Student: The target is a type II toxin-antitoxin system RelE/ParE family toxin from Gammaproteobacteria.

Target sequence: MAFTLSQQAEQDLIDIFITGAKQFGIAQAKRYHLQFKNTFEFLAAHPQAAPLRTEIEPPVRIHPTGSHLVIYQQMVDSSIFIIRICHSHEDWLSKGF

Starting antibody Fv: VH: EVQLEQSGAELMKPGASVKISCKATGYTFDSYFTEWIKQRPGHSLEWIGEIDLVLGIKYYNEKVKGKVTFTADASSNTAYMQLSSLTSEDSAVYYCAREDEESKYWGQGTTLTVSS VL: DIELTQSPATLSVTPGDSVSLSCRASQSISNFLHWYQQKSHESPRLLIKYANELESGIPSRFSGSGSGTDFTLSINSVETEDFGVYFCQQGSSLPITFGGGTKLDIK

A model of the two together, with the target as the first chain:
Amino acid sequence: MAFTLSQQAEQDLIDIFITGAKQFGIAQAKRYHLQFKNTFEFLAAHPQAAPLRTEIEPPVRIHPTGSHLVIYQQMVDSSIFIIRICHSHEDWLSKGF
Amino acid sequence: EVQLEQSGAELMKPGASVKISCKATGYTFDSYFTEWIKQRPGHSLEWIGEIDLVLGIKYYNEKVKGKVTFTADASSNTAYMQLSSLTSEDSAVYYCAREDEESKYWGQGTTLTVSS
Amino acid sequence: DIELTQSPATLSVTPGDSVSLSCRASQSISNFLHWYQQKSHESPRLLIKYANELESGIPSRFSGSGSGTDFTLSINSVETEDFGVYFCQQGSSLPITFGGGTKLDIK
């Protein structure tokens, strides 16, 4: 079971880390970063853990981690592709993927 | 028990490139960040940056932009730091380090000498 | 970058003396301040984390205090194995930065 991040999702993680470090310290930011790694491994093992949101174009799956949402798709080989990581209060639908 | 073993001392000429390795044993390398720290003789410690090898995410001190490249081989639990366009200012001991929830572990250091 | 200023630069003491080493940050770093000891030809050794939390295996004669911008490492009854250089490190913002160090010499 494997996962891959988009370039935008990688940048999302970097931004989250920098912001978290300023607010809560680097050690806490690293622990939060590990939560995302654990979430990606969980989703790779259970690609359909979140329901497919067909009301969204293109259809995606959305899974929470902390105060953020992991937006992903299951690929044809059953691996997952992490599209974005957005704050749960952000209007990410209007911005597109 | 976690151990970080670094590659041996290097004697290099100005303008060359060098790659320093840091191998972790007794611990999965791909679960945590590996940090790189520089110490010139008689100077304090300077954080170079860090890498998360599982996600491929790298953080560089802006002062080393264009000088340093981090890479890794997760299958061998080894992180690498490449220094390019070497000058005498790059002569230093270079440490790798990593921390878990309980402690911080340091490599033994790699001495780089760039001769004029 | 957050600048850490350590003082004094050098401190010479007789074994049994008690000493305090200072670290001042250029902006508030809450309690995200760590102390290291480095002996000649060795890797740094973590002593105190989060300003005042003693690392496992470190003698109780070491203690830390402070928050915000002013931090202190105290050594009660210095022993001969304590000589070396002491660094503070901030863990609040990237890039991680270290103080310039205080050298503890044994008279």

Tutor: All structures and binding outcomes here are computational estimates, and none has been measured.

Student: Numbering each chain sequentially, is VH p.Asp52Leu + VL p.Phe32Thr + VL p.Gly91Asn + VL p.Ser93Tyr worth making?

Tutor: Probably not; binding is predicted to fall sharply. In the parent sequence, VH Asp52 hydrogen-bonds to target His33, VL Phe32 rests against target Phe24 and Gly25, and VL Gly91 makes a backbone hydrogen bond with target Ile26. The variant has no reliable placement, so no single replacement can be blamed.

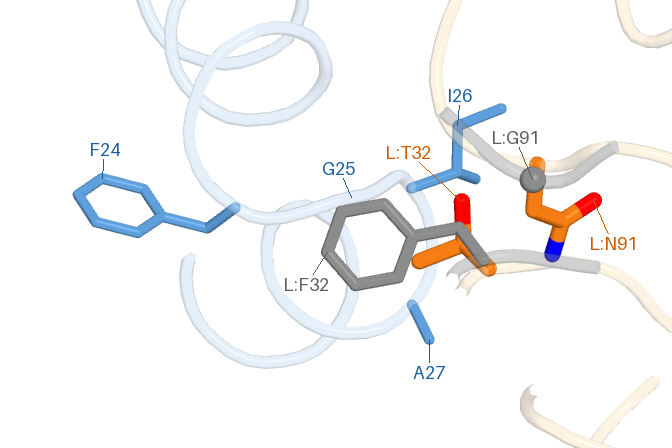
VL p.Gly91Asn + p.Phe32Thr laid onto the parent's pose near target Phe24, Gly25 and Ile26, with old side chains gray, new ones orange and target residues blue. These views use one predicted model apiece and draw its polar contacts as dashes; the text follows the consensus of the predictions, so the two can differ.

Student: Would VH p.Gly56Asn bind less well than the parent sequence?

Tutor: No, about as well, by prediction. Neither residue holds a steady target contact. Nearby, VH Asp52 gains a salt bridge to target Lys37 while VH Leu55 loses target His33. The parent sequence stays.

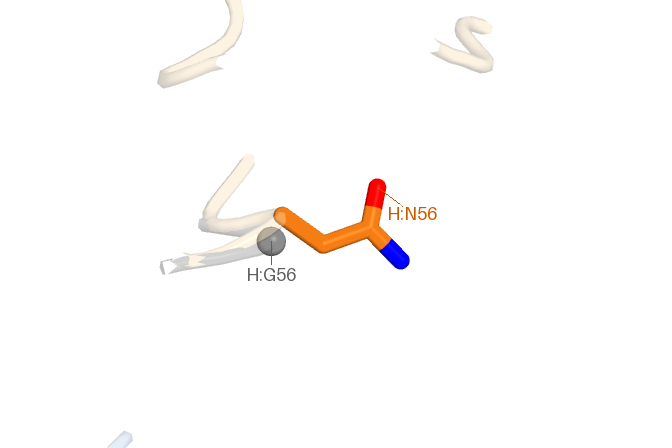
VH p.Gly56Asn, with no target residue close enough to draw.

Student: What does VH p.Lys58Arg do to complex formation?

Tutor: It is predicted to leave it essentially unaffected. One positive side chain replaces another, and neither engages the target steadily. We keep lysine.

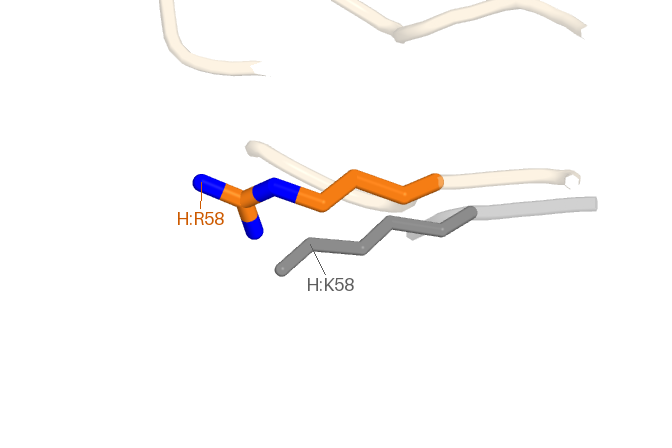
VH p.Lys58Arg, with no target residue near enough to show.

Student: True or false: VH p.Leu55Arg + VH p.Ile57Thr + VL p.Phe32Ser + VL p.Ser92Asp makes a weaker binder.

Tutor: True, it is predicted to become far weaker. In the parent's CDR-H2, Leu55 lies against target Phe3, His33 and Phe40, and Ile57 against target Leu13 and Ile14. Charged or polar groups plausibly suit this largely hydrophobic surface badly, but the VL replacements come along too, and no dependable complex emerges.

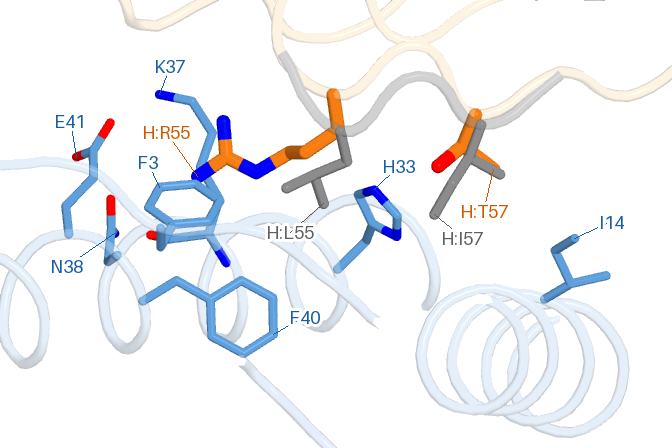
VH p.Leu55Arg + p.Ile57Thr laid onto the parent's pose near target Phe3, Ile14, His33 and Phe40.

Student: Is VH p.Phe33Asn + VH p.Asp52Ser + VL p.Phe32Leu + VL p.Ser92Pro worth trying?

Tutor: Probably not; a large drop in binding is expected. VH Phe33 normally nestles against target Phe17, Lys30 and His33. This design removes that ring, the VL Phe32 ring and the VH Asp52 carboxylate together. Its position on the target is uncertain, so the causes cannot be separated.

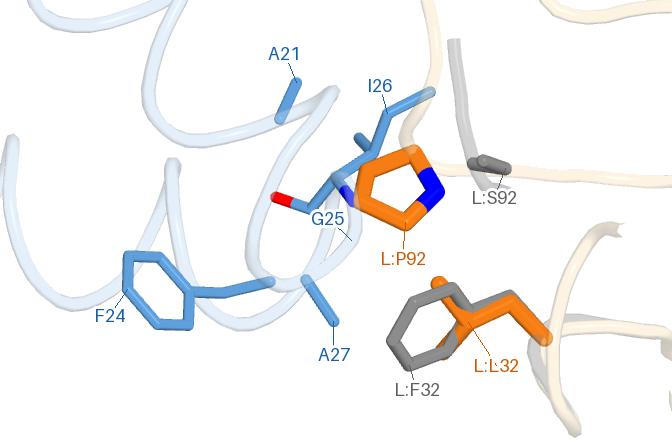
VL p.Ser92Pro + p.Phe32Leu laid onto the parent's pose beside target Ala21, Phe24, Gly25 and Ile26.

Student: Would VH p.Leu53Pro + p.Val54Asp + p.Ile57Phe + p.Tyr59Leu bind less well than the parent sequence?

Tutor: No, it is predicted to bind better, and becomes the parent sequence. VH Phe57 keeps isoleucine's contacts with target Leu13 and Ile14 and adds target Phe17 and His33. VH Asp54 forms a salt bridge with target Lys37, which valine only leaned on, although it sits near the like-charged target Glu41. VH Asp52 also pairs with that lysine.

VH Leu59 keeps target Phe17 but gives up Ile14, and VH Pro53, like the leucine before it, has no steady contact. Broader packing and charge pairing may both help, but the credit belongs to the group.

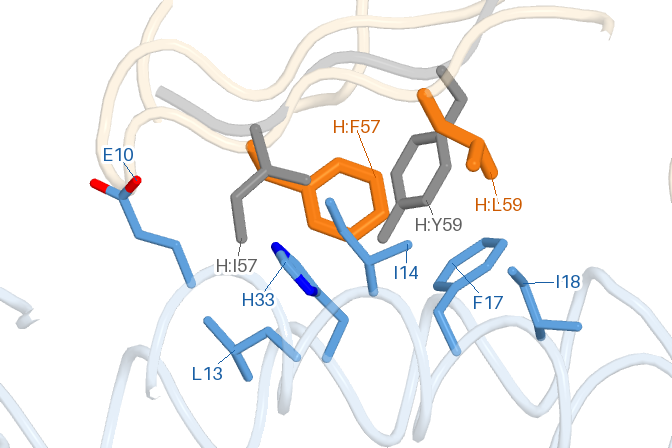
VH p.Ile57Phe + p.Tyr59Leu beside target Leu13, Ile14, Phe17 and His33.

Student: Predict the effect of VH p.Phe57His on complex formation.

Tutor: It is predicted to be strongly disfavoured. Histidine still meets target Ile14 and Phe17 but loses Leu13 and His33, and VH Leu55 loses target Phe3 and Phe40. A smaller, more polar ring seems a poor fit for this hydrophobic face of the helix.

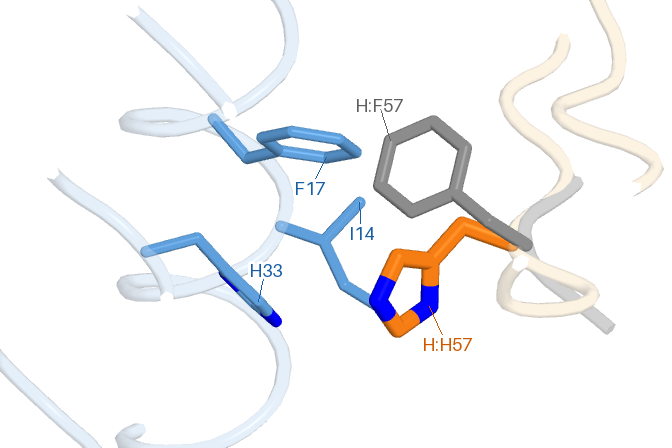
VH p.Phe57His near target Ile14, Phe17 and His33, with the old binder laid onto the new pose.

Student: True or false: VH p.Phe33Ser + VL p.Gly91Ala + VL p.Ser92Thr + VL p.Ser93Pro weakens binding.

Tutor: True, and greatly, according to the prediction. Serine cannot supply the ring that VH Phe33 sets against target Phe17, Lys30 and His33. The CDR-L3 replacements might also disturb the backbone bond from VL Gly91 to target Ile26. Without a trustworthy model of the complex, both ideas remain guesses.

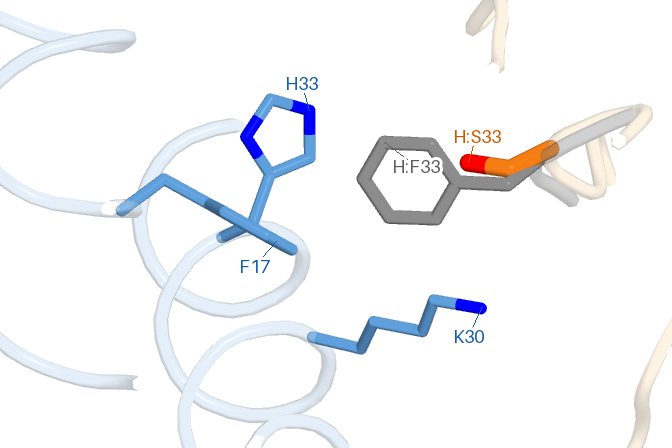
VH p.Phe33Ser laid onto the parent's pose near target Phe17, Lys30 and His33.

Student: What about VH p.Phe57Trp? Worth it?

Tutor: Probably not; binding is predicted to fall. Tryptophan touches target Ile14 and His33 but loses Leu13 and Phe17, and both VH Leu59 and VL Leu94 come away from target Phe17. The larger ring may disrupt its neighbours' packing. Together with histidine, it suggests that being aromatic is not enough, so phenylalanine stays.

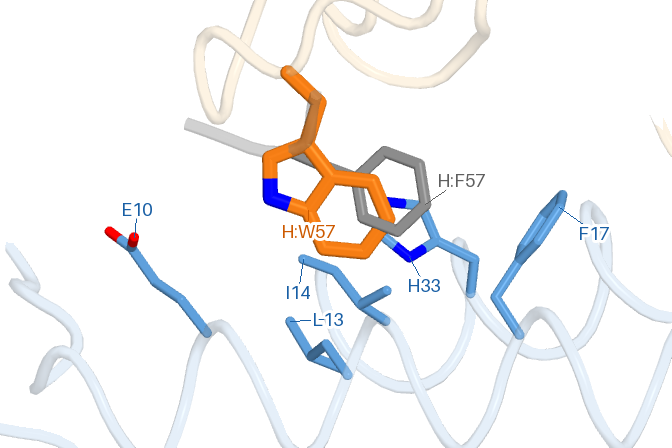
VH p.Phe57Trp near target Leu13, Ile14, Phe17 and His33.

Student: Would VL p.Ser92Met bind less well than the parent sequence?

Tutor: No, it is expected to bind about as well. Serine only brushes the target around Ala21 to Ile26, and methionine does likewise, additionally grazing target Gln23. Extra length brings no firm packing, and we keep serine.

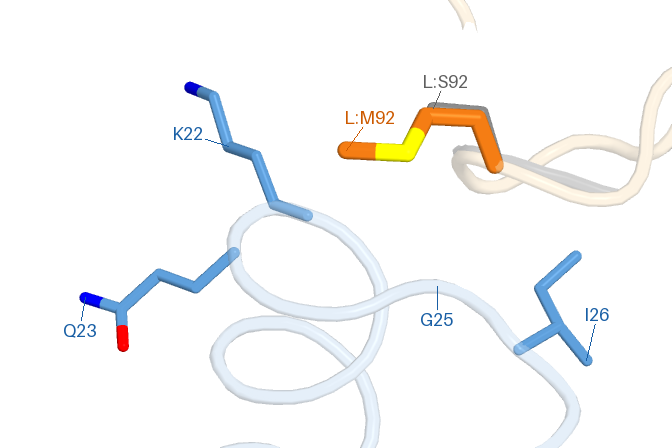
VL p.Ser92Met beside target Lys22, Gln23, Gly25 and Ile26.

Student: How does complex formation respond to VH p.Glu35Asp?

Tutor: It is predicted to be about the same. Glutamate forms a salt bridge with target Lys30, which the shorter aspartate hardly reaches. VH Glu50 and Glu99 also pair with that lysine, perhaps cushioning the loss. The parent sequence stands.

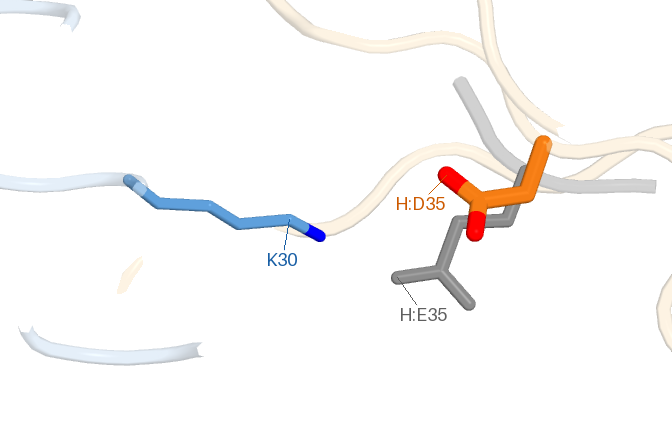
VH p.Glu35Asp near target Lys30.

Student: True or false: VH p.Asp52Glu + VH p.Asp54Tyr + VH p.Phe57Ala + VL p.Phe32Leu makes a weaker binder.

Tutor: True, it is computed to be weaker. VH Glu52 keeps the hydrogen bond to target His33, and VH Tyr54 lies against target Phe3 and Lys37 and hydrogen-bonds to target Glu41. However, both salt bridges to target Lys37 disappear, and VH Ala57 and VL Leu32 only skim surfaces that the phenylalanines covered. The new contacts apparently cannot repay the combined losses.

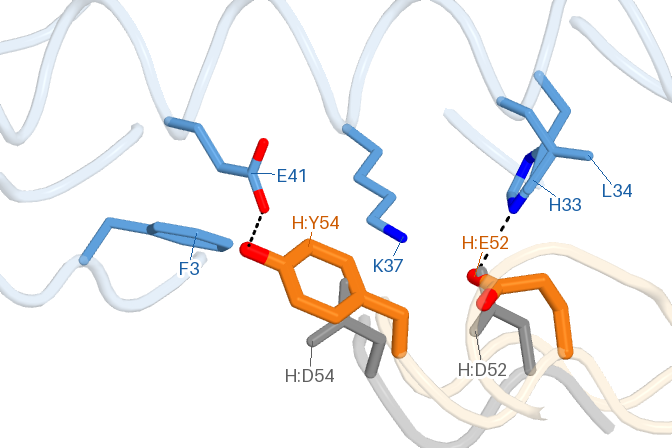
VH p.Asp54Tyr + p.Asp52Glu near target Phe3, His33, Leu34, Lys37 and Glu41.

Student: Is VH p.Glu35Ile worth making?

Tutor: Not for binding; little change is expected. Isoleucine drops the salt bridge to target Lys30 and makes no steady contact. Meanwhile, the backbone bond to target Ile26 passes from VL Gly91 to VL Ser92. Like aspartate, it suggests this salt bridge is dispensable, though with no gain we keep glutamate.

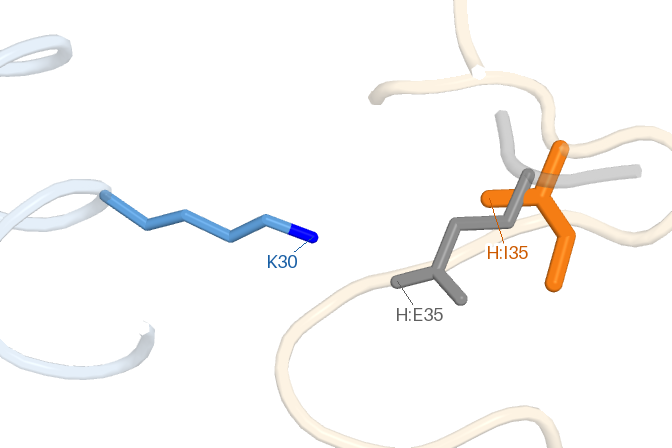
VH p.Glu35Ile near target Lys30.

Student: Would VH p.Gly56Asn bind less well than the current parent sequence?

Tutor: No, it is predicted to bind better, and we carry it forward. Where glycine had no steady contact, asparagine now rests against target Glu10 and hydrogen-bonds to it, a natural pairing of amide and carboxylate. VH Leu55 gains target Leu13, although VL Phe32 loses its packing. This replacement made no clear difference earlier, so the altered CDR-H2 around it may now bring it within reach.

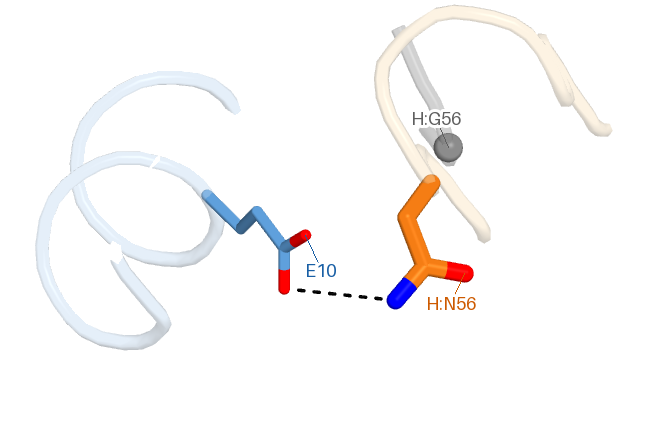
VH p.Gly56Asn beside target Glu10.

Student: Predict the effect of VH p.Tyr32Pro on complex formation.

Tutor: It is predicted to be favoured, giving a new parent sequence. Tyrosine only grazes target Lys37, whereas proline sits against both target Leu34 and Lys37. VL Phe32 also regains target Phe24 and Gly25. The compact, nonpolar ring probably fits this helix surface more closely, and may stiffen CDR-H1.

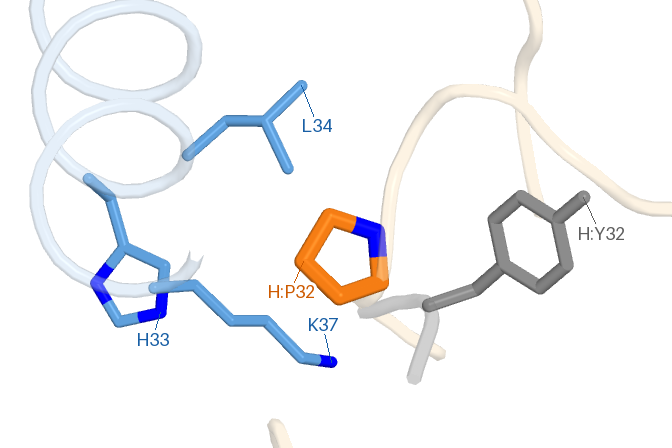
VH p.Tyr32Pro beside target His33, Leu34 and Lys37.

Student: True or false: VH p.Phe33Ala makes a weaker binder.

Tutor: True, it is predicted to become weaker. Phenylalanine spans target Phe17, Lys30 and His33, while alanine holds none of them steadily. This isolates a position previously changed only in groups, and suggests that the ring's packing itself contributes.

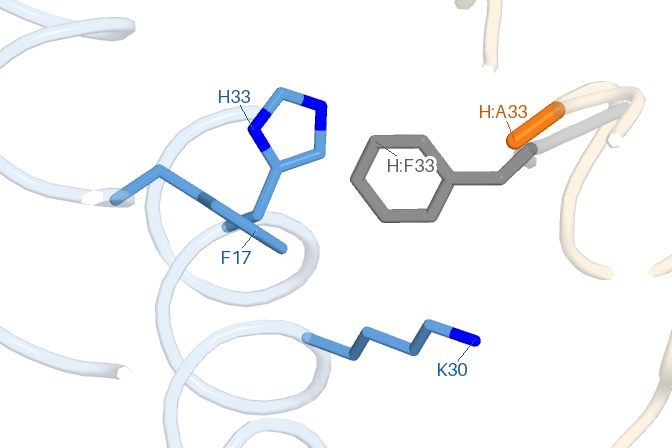
VH p.Phe33Ala near target Phe17, Lys30 and His33.

Student: Is VL p.Ile96Lys worth it?

Tutor: Probably not; binding is predicted to fall steeply. Lysine still lies against target Ile26, as isoleucine does, but brings a positive charge close to target Lys30. Repulsion, and the cost of burying a charge, are likely explanations. VH Pro32 also loses target Lys37.

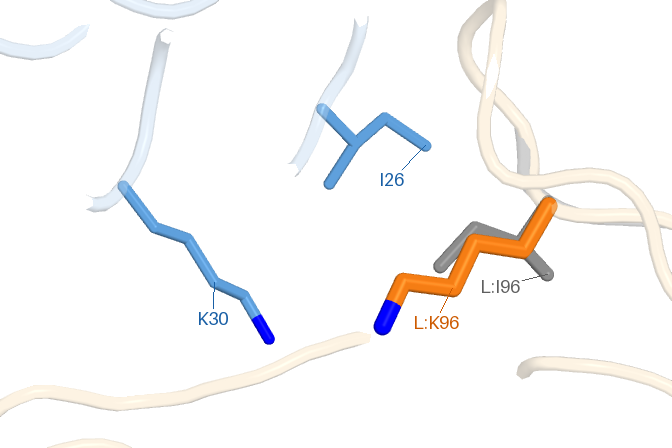
VL p.Ile96Lys near target Ile26 and Lys30.

Student: Which design comes out best overall?

Tutor: The one carrying VH p.Tyr32Pro + p.Leu53Pro + p.Val54Asp + p.Gly56Asn + p.Ile57Phe + p.Tyr59Leu, with VL unchanged. It is predicted to bind far better than the start, and its interface is modelled with confidence.

Its sequence: VH: EVQLEQSGAELMKPGASVKISCKATGYTFDSPFTEWIKQRPGHSLEWIGEIDPDLNFKLYNEKVKGKVTFTADASSNTAYMQLSSLTSEDSAVYYCAREDEESKYWGQGTTLTVSS VL: DIELTQSPATLSVTPGDSVSLSCRASQSISNFLHWYQQKSHESPRLLIKYANELESGIPSRFSGSGSGTDFTLSINSVETEDFGVYFCQQGSSLPITFGGGTKLDIK

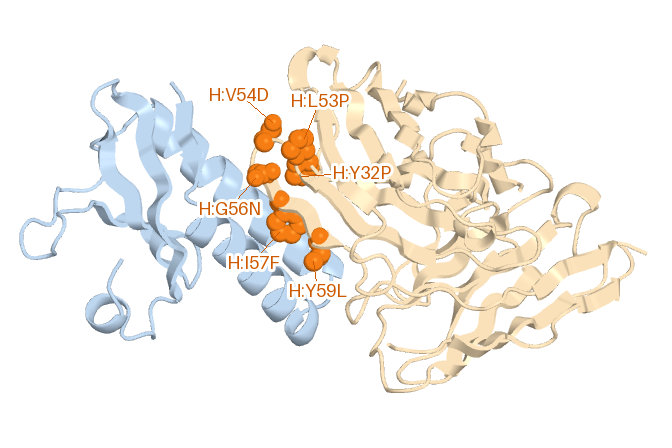
The whole final complex, with the target pale blue, the binder pale orange and side chains that differ from the start as orange spheres.

Student: So what does this target want from a binder?

Tutor: The predictions favour close hydrophobic packing on its helices, with well-placed polar partners alongside. Phenylalanine suits VH 57, against target Leu13, Ile14, Phe17 and His33, and VH 33, against target Phe17, Lys30 and His33. Proline suits VH 32, beside target Leu34 and Lys37. VH Leu55, VH Leu59, VL Phe32, VL Leu94 and VL Ile96 extend the nonpolar surface, though of these only VL Ile96 is tested alone.

In the favoured model, VH Asp52 and Asp54 pair with target Lys37, and VH Glu50 and Glu99 with target Lys30, where VH Glu35 appears optional. Asparagine at VH 56 offers a hydrogen bond to target Glu10, apparently only with the remodelled CDR-H2.

The predictions argue against histidine or tryptophan at VH 57, trimming away the VH Phe33 ring, placing a positive charge near target Lys30, and stripping several contacts at once.